# Antibody Fv designs against a plant metal-dependent protein hydrolase

## The starting interface

The starting design was an antibody Fv modelled against a metal-dependent protein hydrolase from flowering plants (Mesangiospermae), with both chains resting mainly on target loops. All structures and effects described here were predicted, and none was measured.

Target sequence: LWQWKLHLFELEQELKTDPLTKYVLYEDERSKGWRVQAVSVAPDRFESRKALPEKWRGMRDDELSKETGIPGCVFIHMSGFIGGNKTYEGALEMARAALKC

Starting design: VH: EVQLQESGPSLVKPSQTLSLTCSVTGDSVTKGYWSWIRKFPGNKLEYMGYITITGIAYYHPSLKSRISITRDTSKNQYYLQLNSVTTEDTATYYCASLNKFVWGAGTTVTVSS VL: DIVLTQSPATLSVTPGDSVSLSCRASQSVLPFLHWYQQKSHESPRLLIKYASTLQSGIPSRFSGSGSGTDFTLSINSVETEDFGMYFCQQDGDYVLTFGGGTKLEIK

Here is the predicted structure of the unmutated complex.
């Protein structure tokens, strides 16, 4: 999973991608829920290209689902680095909504 | 620069409510993720809960029935209430900013008859 | 709760030695693992955030590394001011947890 970062940045340099990818989605093997993770600005930096929206950070479960309008939200980390939803469809909606902010 | 300072009683009797205040300077209490953390005798640290920028609080499940974290935006403070304390609640209590990694100096509270 | 197990519990060294402190998580927390130093009668001081990012103002002799569940704090050439307690802390879950600590003491 962590190896995808190295390949993403190498591919972007080779292809000169614009606009750059902001979020990746992946399934959490343990819970079978889905994660939305913000892509960092560089492989050795923690800073996100576009952190998840400030208004959602630190919120969980039903409070987050109400705030986002998206069913099945689990959490958004207070750094804005990662969030979760019970379903792939919900995680995709979270990523799409975050792009519009 | 963000600074946090705890205040409150140093001694509380069993079965009473422990109430602590954290005064925040250098930033607005509405712009951070503010927590309470305590350190027991023997150096064990326990996270208690936090309050979000929207004013919603989340608590450690073991404390949920007796803890409350609130804030007062006009005073730039946030608060801990811990009901029905026992001697096992004797600890040094810290307020802390989770997203800025800043801690207060801590205040020692003893629960004793 | 995610359990963080720190080892060793106590590490006795002479100034100038290089040391490594271990923190193991019961499930993956990367990158949400942070290292603190706490000296007697002081609040915790952040050393490393997000597994490997050195906090501003912390000497470069401190470094952090880790993968998934295994994390290491390294101190290259320990100085006398480095003695004290070291804690790892995770916030990869809504219930934040701390390790039991490693005491770094003079031999």
């Amino acid at each position: 999973l962590w190896q995808w970062k190295l390949h993403l940045f190498e591919l972007e340099q080779e292809l000169k991608t614009d606009p750059l990818t902001k979020y990746v989605l992946y399934e959490d093997e343990r819970s079978k829920g889905w994660r939305v993770q913000a892509v960092s600005v560089a492989p050795d930096r923690f800073e996100s290209r576009k952190a998840l929206p400030e208004k959602w950070r630190g919120m969980r479960d039903d409070e987050l689902s109400k705030e986002t309008g998206i069913p099945g939200c689990v959490f958004i980390h207070m750094s804005g680095f990662i969030g979760g939803n019970k379903t792939y469809e919900g995680a995709l909606e979270m990523a799409r909504a975050a792009l519009k902010c | 620069e963000v600074q946090l300072q705890e205040s409150g009683p140093s001694l509380v009797k069993p079965s009473q409510t422990l109430s602590l205040t954290c005064s925040v300077t250098g930033d607005s209490v509405t712009k951070g993720y503010w927590s309470w953390i305590r350190k027991f005798p023997g150096n064990k640290l326990e996270y208690m809960g936090y309050i979000t920028i929207t004013g919603i609080a989340y608590y450690h499940p073991s404390l949920k029935s007796r803890i409350s974290i609130t804030r007062d935006t006009s005073k730039n403070q946030y608060y801990l209430q811990l009901n029905s304390v026992t001697t096992e609640d004797t600890a040094t209590y810290y307020c802390a900013s989770l997203n800025k990694f800043v801690w207060g100096a801590g205040t020692t509270v003893t629960v004793s008859s | 709760d995610i359990v963080l197990t720190q080892s060793p519990a106590t590490l006795s060294v002479t100034p100038g030695d290089s040391v490594s402190l271990s923190c193991r998580a019961s499930q993956s927390v990367l990158p949400f693992l942070h290292w603190y130093q706490q000296k007697s009668h002081e609040s915790p001081r952040l050393l490393i955030k997000y597994a490997s990012t050195l906090q501003s103002g912390i000497p470069s002799r401190f470094s952090g590394s880790g993968s998934g569940t295994d994390f290491t704090l390294s101190i290259n050439s320990v100085e006398t001011e480095d003695f004290g307690m070291y804690f790892c802390q995770q916030d990869g879950d809504y219930v934040l947890t701390f390790g039991g600590g490693t005491k770094l003491e003079i031999k």

Residues were numbered sequentially along each chain, not by an antibody scheme. Heavy Tyr33, Tyr50, Thr52 and Leu98 gathered around target Gly58 and Met78, while heavy Tyr58 lay against target Met59 and Arg60. Light Phe32 covered target His77, Phe81 and Ile82, and light Tyr50 met target Phe46. Each mutation was made on the running best and judged against it.

## Contacts around target Phe46, Arg60 and Glu63

Light Y50G removed the CDR-L2 ring that rested on target Phe46. The mutation was predicted to be damaging. Glycine kept no stable contact with the target, so the lost aromatic packing was the likely cost.

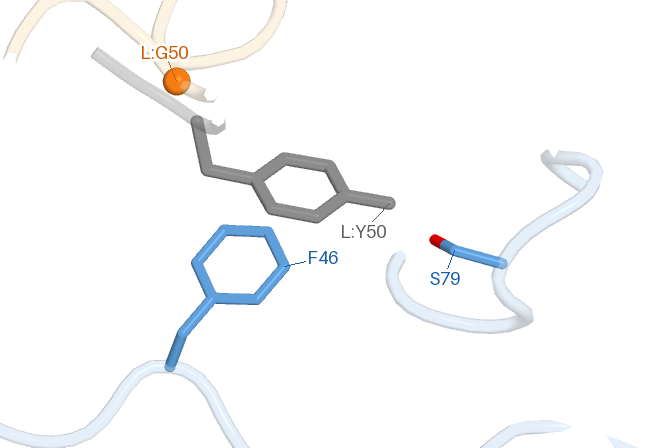
Light Y50G beside target Phe46 and Ser79, with the old side chain in gray, the new one in orange and target residues in blue. The close-ups each come from a single predicted structure, whose polar contacts are dashed; some don't hold up in repeat predictions, and the text doesn't count them.

Heavy Y58S replaced a CDR-H2 tyrosine that lay against target Met59 and Arg60 and hydrogen-bonded to the Arg60 backbone. It was computed to be strongly unfavorable, and the complex could no longer be modelled reliably. Serine retained a hydroxyl but probably lacked the reach and surface to replace either interaction.

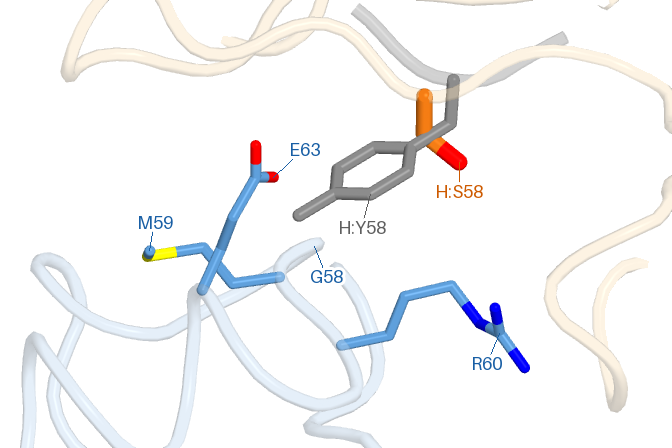
Heavy Y58S with target Gly58, Met59, Arg60 and Glu63.

In the same loop, heavy I56G removed a side chain that touched target Glu63. The design was computed to be unfavorable. Glycine only grazed Glu63, and heavy Leu98 lost target Met78. Heavy Thr54 reached target Met59 and heavy Tyr58 gained a hydrogen bond to Glu63, but these apparently did not repay the lost packing.

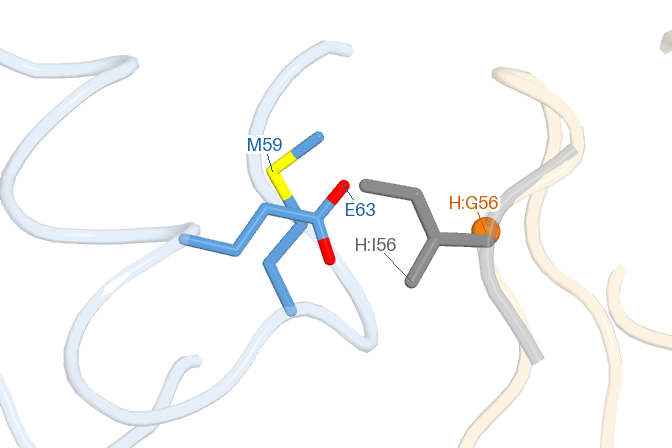
Heavy I56G near target Met59 and Glu63.

Light Y94D put an acid in place of the CDR-L3 ring that leaned on target Arg60. This was predicted to be tolerated, with no clear gain, and was not kept. Aspartate stayed against Arg60 and added a hydrogen bond through its own backbone, suggesting that the contact did not require a ring.

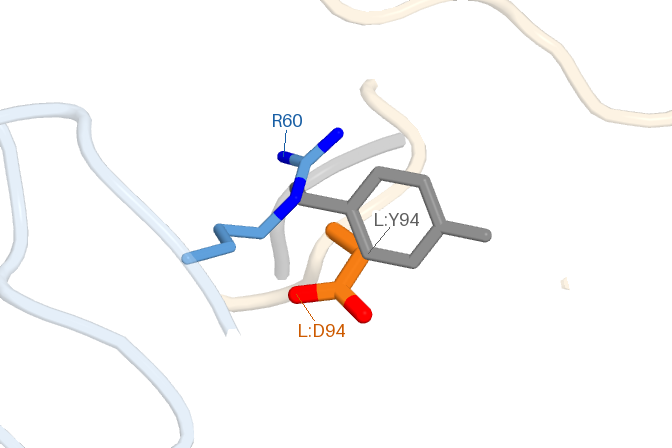
Light Y94D beside target Arg60.

Light Y50K exchanged the tyrosine on target Phe46 for a long, positively charged side chain. The exchange was predicted to be damaging. Lysine still touched Phe46, but light Phe32 lost target Ile82. A flexible chain was probably a poor substitute for a flat ring.

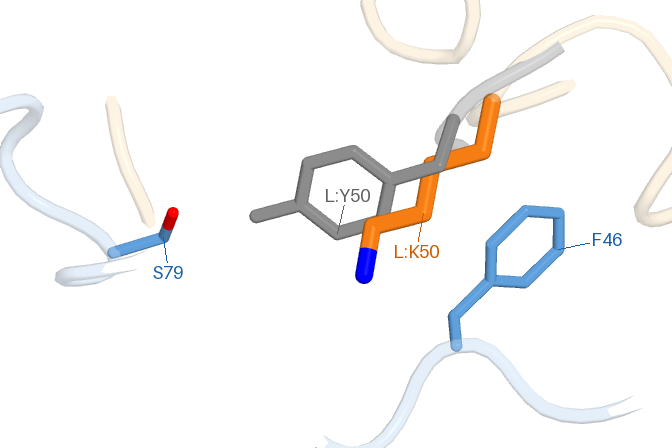
Light Y50K with target Phe46 and Ser79.

Heavy I56L swapped the isoleucine next to target Glu63 for its isomer, a change computed to be unfavorable. Leucine kept that contact, and new packing joined heavy Asn99 to target Met78 and light Asp91 to target His77. However, heavy Ile53 lost target Glu54 and heavy Leu98 lost Met78. Isoleucine's branching may have helped to seat the surrounding loops.

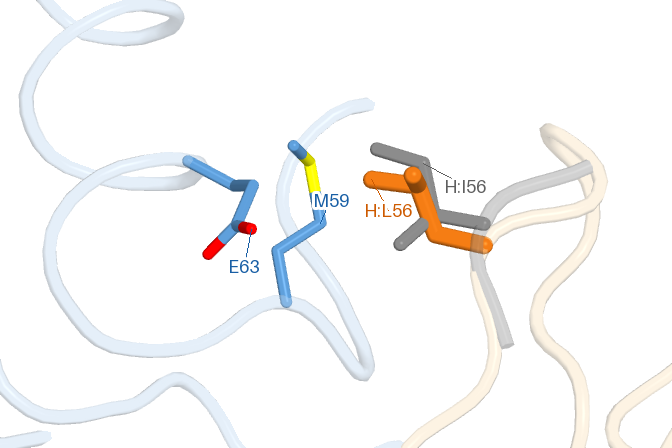
Heavy I56L near target Met59 and Glu63.

Heavy Y58E placed a carboxylate where tyrosine had engaged target Met59 and Arg60. It was predicted to be severely damaging, and no dependable binding arrangement emerged. Any attraction to the arginine seemed unable to replace the ring and its hydrogen bond.

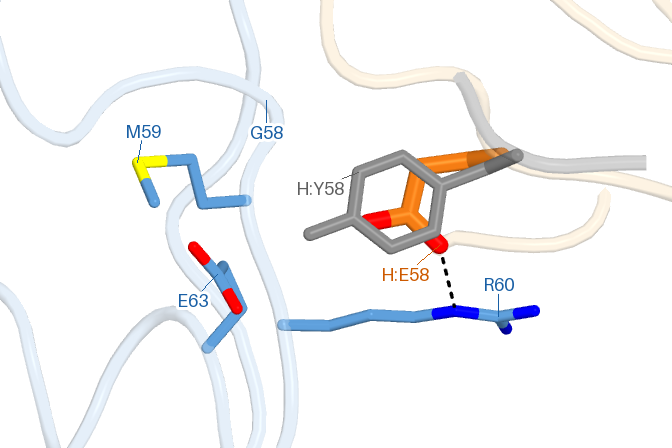
Heavy Y58E with target Gly58, Met59, Arg60 and Glu63.

Heavy Y58L offered the same two target residues an aliphatic side chain. The result was computed to be strongly unfavorable, again leaving the Fv's placement uncertain. Taken together, the serine, glutamate and leucine designs suggested that this site needed both a broad ring and a well-placed hydroxyl.

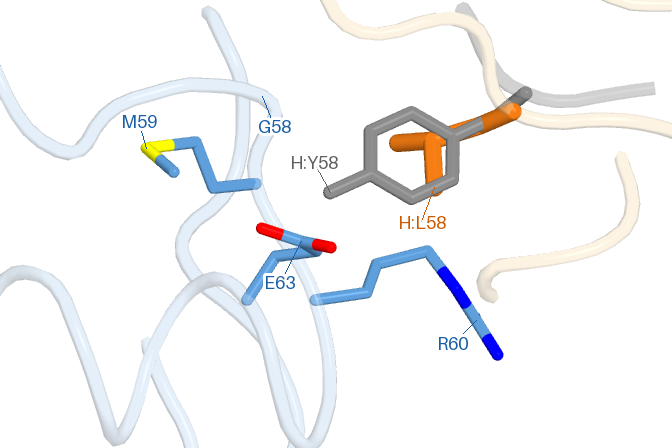
Heavy Y58L with target Gly58, Met59, Arg60 and Glu63.

Light Y50T substituted a short, branched residue for the tyrosine against target Phe46. This design was predicted to be damaging. Threonine made no lasting target contact. Light Phe32 picked up Phe46 but released target Ile82, and heavy Ile53 left target Glu54. Like glycine and lysine, threonine apparently could not fill the ring's place, and the starting design remained the running best.

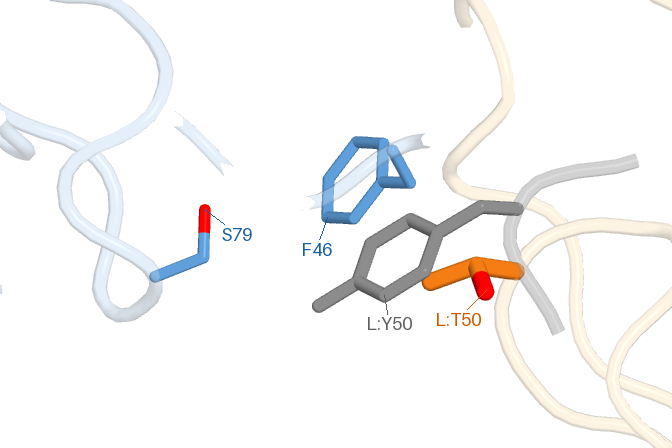
Light Y50T beside target Phe46 and Ser79.

## The target surface from Glu54 to Gly58

Heavy I53E introduced an acid where isoleucine had rested on Glu54, in a target helix. It was computed to be unfavorable. The two negative charges sat close together and probably repelled each other. Heavy Leu98 also lost target Met78, and light Phe32 lost target His77. New packing of light Asp91 against His77 and a salt bridge from light Asp93 to target Arg35 did not compensate.

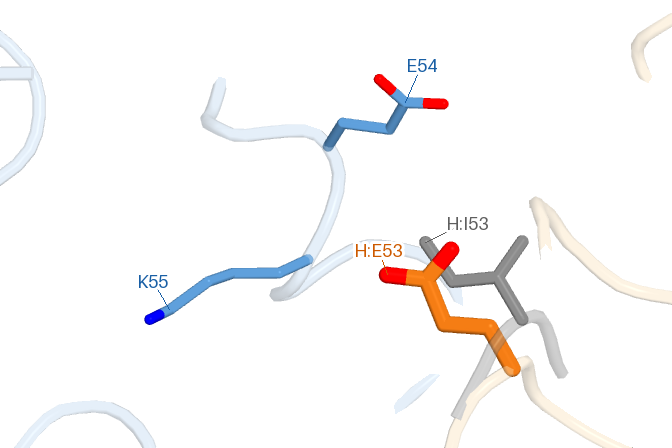
Heavy I53E near target Glu54 and Lys55.

Heavy T52V replaced a hydroxyl with a methyl group on the residue covering target Gly58. The mutation was predicted to be advantageous, and this design became the running best. Valine kept the Gly58 contact, and heavy Thr54 gained one with target Met59. Because glycine leaves its backbone exposed, a nonpolar partner of threonine's shape may have fitted more snugly there.

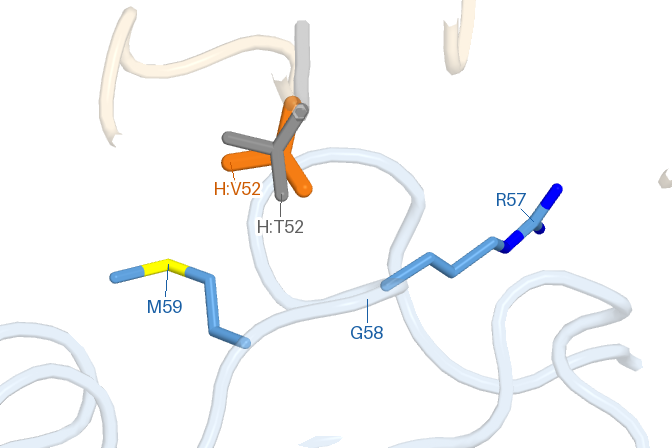
Heavy T52V with target Arg57, Gly58 and Met59.

## Light-chain loops near target Trp2 and His77

With heavy Val52 in place, light L30G removed a CDR-L1 side chain that only brushed target Trp2. Its removal was computed to be unfavorable. Glycine had no persistent target contact, while light Gln27 gained packing against target Arg30. The contacts did not explain the outcome, although glycine might have loosened the loop.

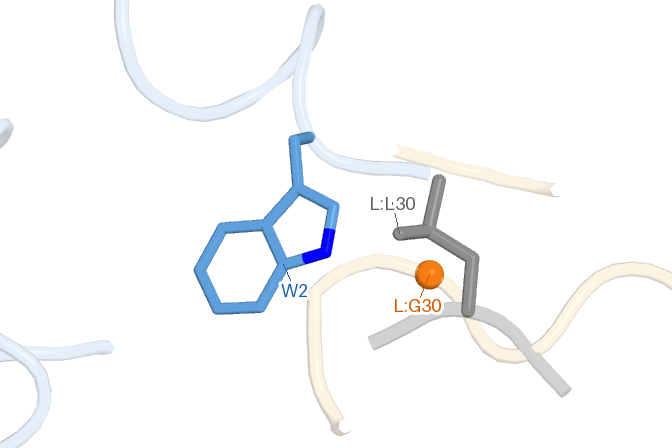
Light L30G near target Trp2.

Light D91S altered a CDR-L3 residue whose backbone hydrogen-bonded to target His77. Predicted to be tolerated but essentially neutral, it was not carried forward. Serine preserved the bond, and heavy Thr54 gained contact with target Glu67. A bond made through the main chain presumably depended little on the side chain.

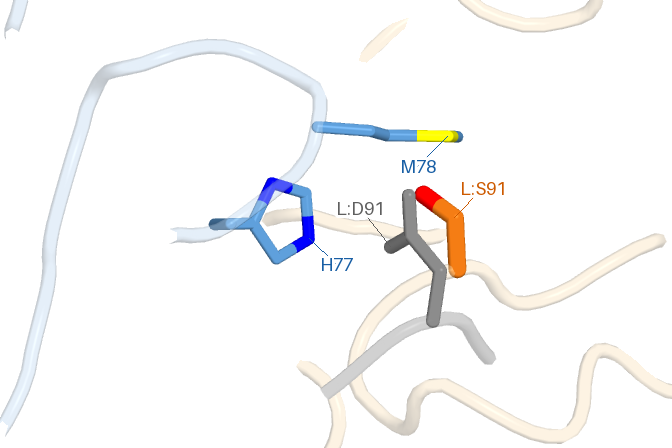
Light D91S beside target His77 and Met78.

## Heavy-chain contacts with target Arg57, Gly58 and Met78

Heavy Y33I changed a CDR-H1 tyrosine that, in the running best, lay against target Arg57 and Met78 and hydrogen-bonded to the target Glu54 backbone. The change was computed to be favorable, making heavy Y33I/T52V the running best. Isoleucine gave up the hydrogen bond but kept both packing contacts, while heavy Thr54 reached target Lys55 and light Tyr50 reached target Ser79. The smaller hydrophobic residue may have let both chains settle closer.

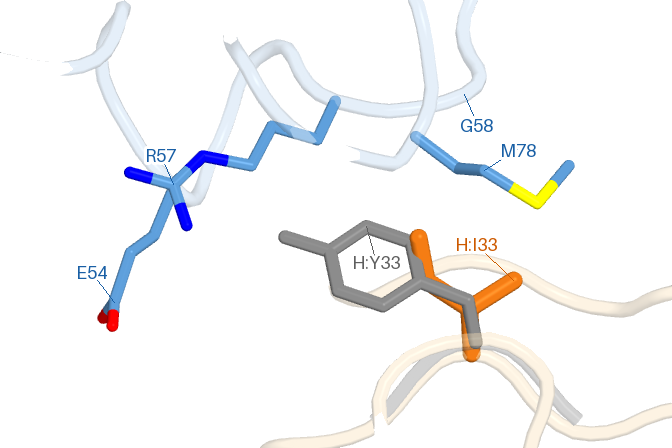
Heavy Y33I with target Glu54, Arg57, Gly58 and Met78.

Heavy V52G then removed the side chain over target Gly58. This was predicted to be severely damaging and was not kept. Glycine held no stable target contact, heavy Thr54 lost target Lys55, and heavy Leu98 lost target Met78, although heavy Asn99 now touched Met78 and hydrogen-bonded to its backbone. Two facing glycines probably left a gap in the interface.

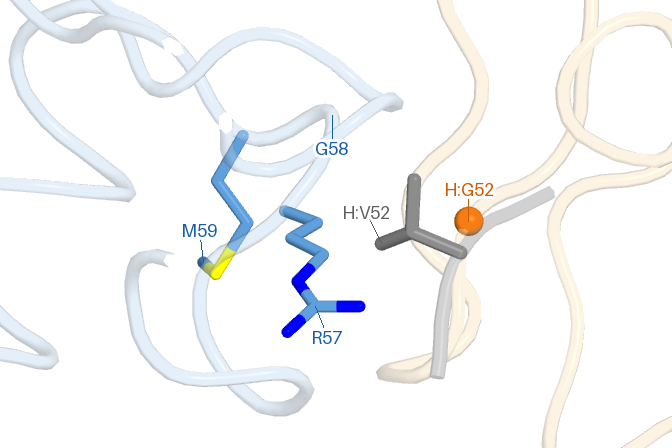
Heavy V52G with target Arg57, Gly58 and Met59.

## The interface as a whole

The best design overall carried heavy Y33I/T52V and an unchanged light chain. It was computed to be far more favorable than the start, and its interface was modelled with confidence.

Final design: VH: EVQLQESGPSLVKPSQTLSLTCSVTGDSVTKGIWSWIRKFPGNKLEYMGYIVITGIAYYHPSLKSRISITRDTSKNQYYLQLNSVTTEDTATYYCASLNKFVWGAGTTVTVSS VL: DIVLTQSPATLSVTPGDSVSLSCRASQSVLPFLHWYQQKSHESPRLLIKYASTLQSGIPSRFSGSGSGTDFTLSINSVETEDFGMYFCQQDGDYVLTFGGGTKLEIK

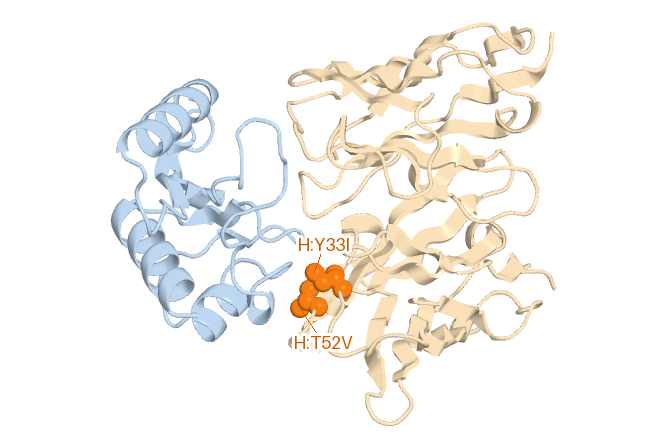
The final complex, with the target in pale blue, the binder in pale orange and the heavy Y33I/T52V side chains as orange spheres.

The predictions favored compact, branched hydrophobic residues over target Arg57, Gly58 and Met78, namely isoleucine at heavy 33 and valine at heavy 52. They favored tyrosine at light 50, against target Phe46, and especially at heavy 58, against target Met59 and Arg60. Heavy Tyr50, heavy Leu98 and light Phe32 also carried the modelled interface, but were never varied. Light 91 accepted serine and light 94 accepted aspartate, without benefit.

The predictions argued against an acid at heavy 53, beside target Glu54, and against glycine at heavy 52 or 56 and light 30 or 50. They also favored isoleucine over leucine at heavy 56, although that residue was not among the final design's steady contacts. Overall, this target appeared to reward close fit of shape more than added charge.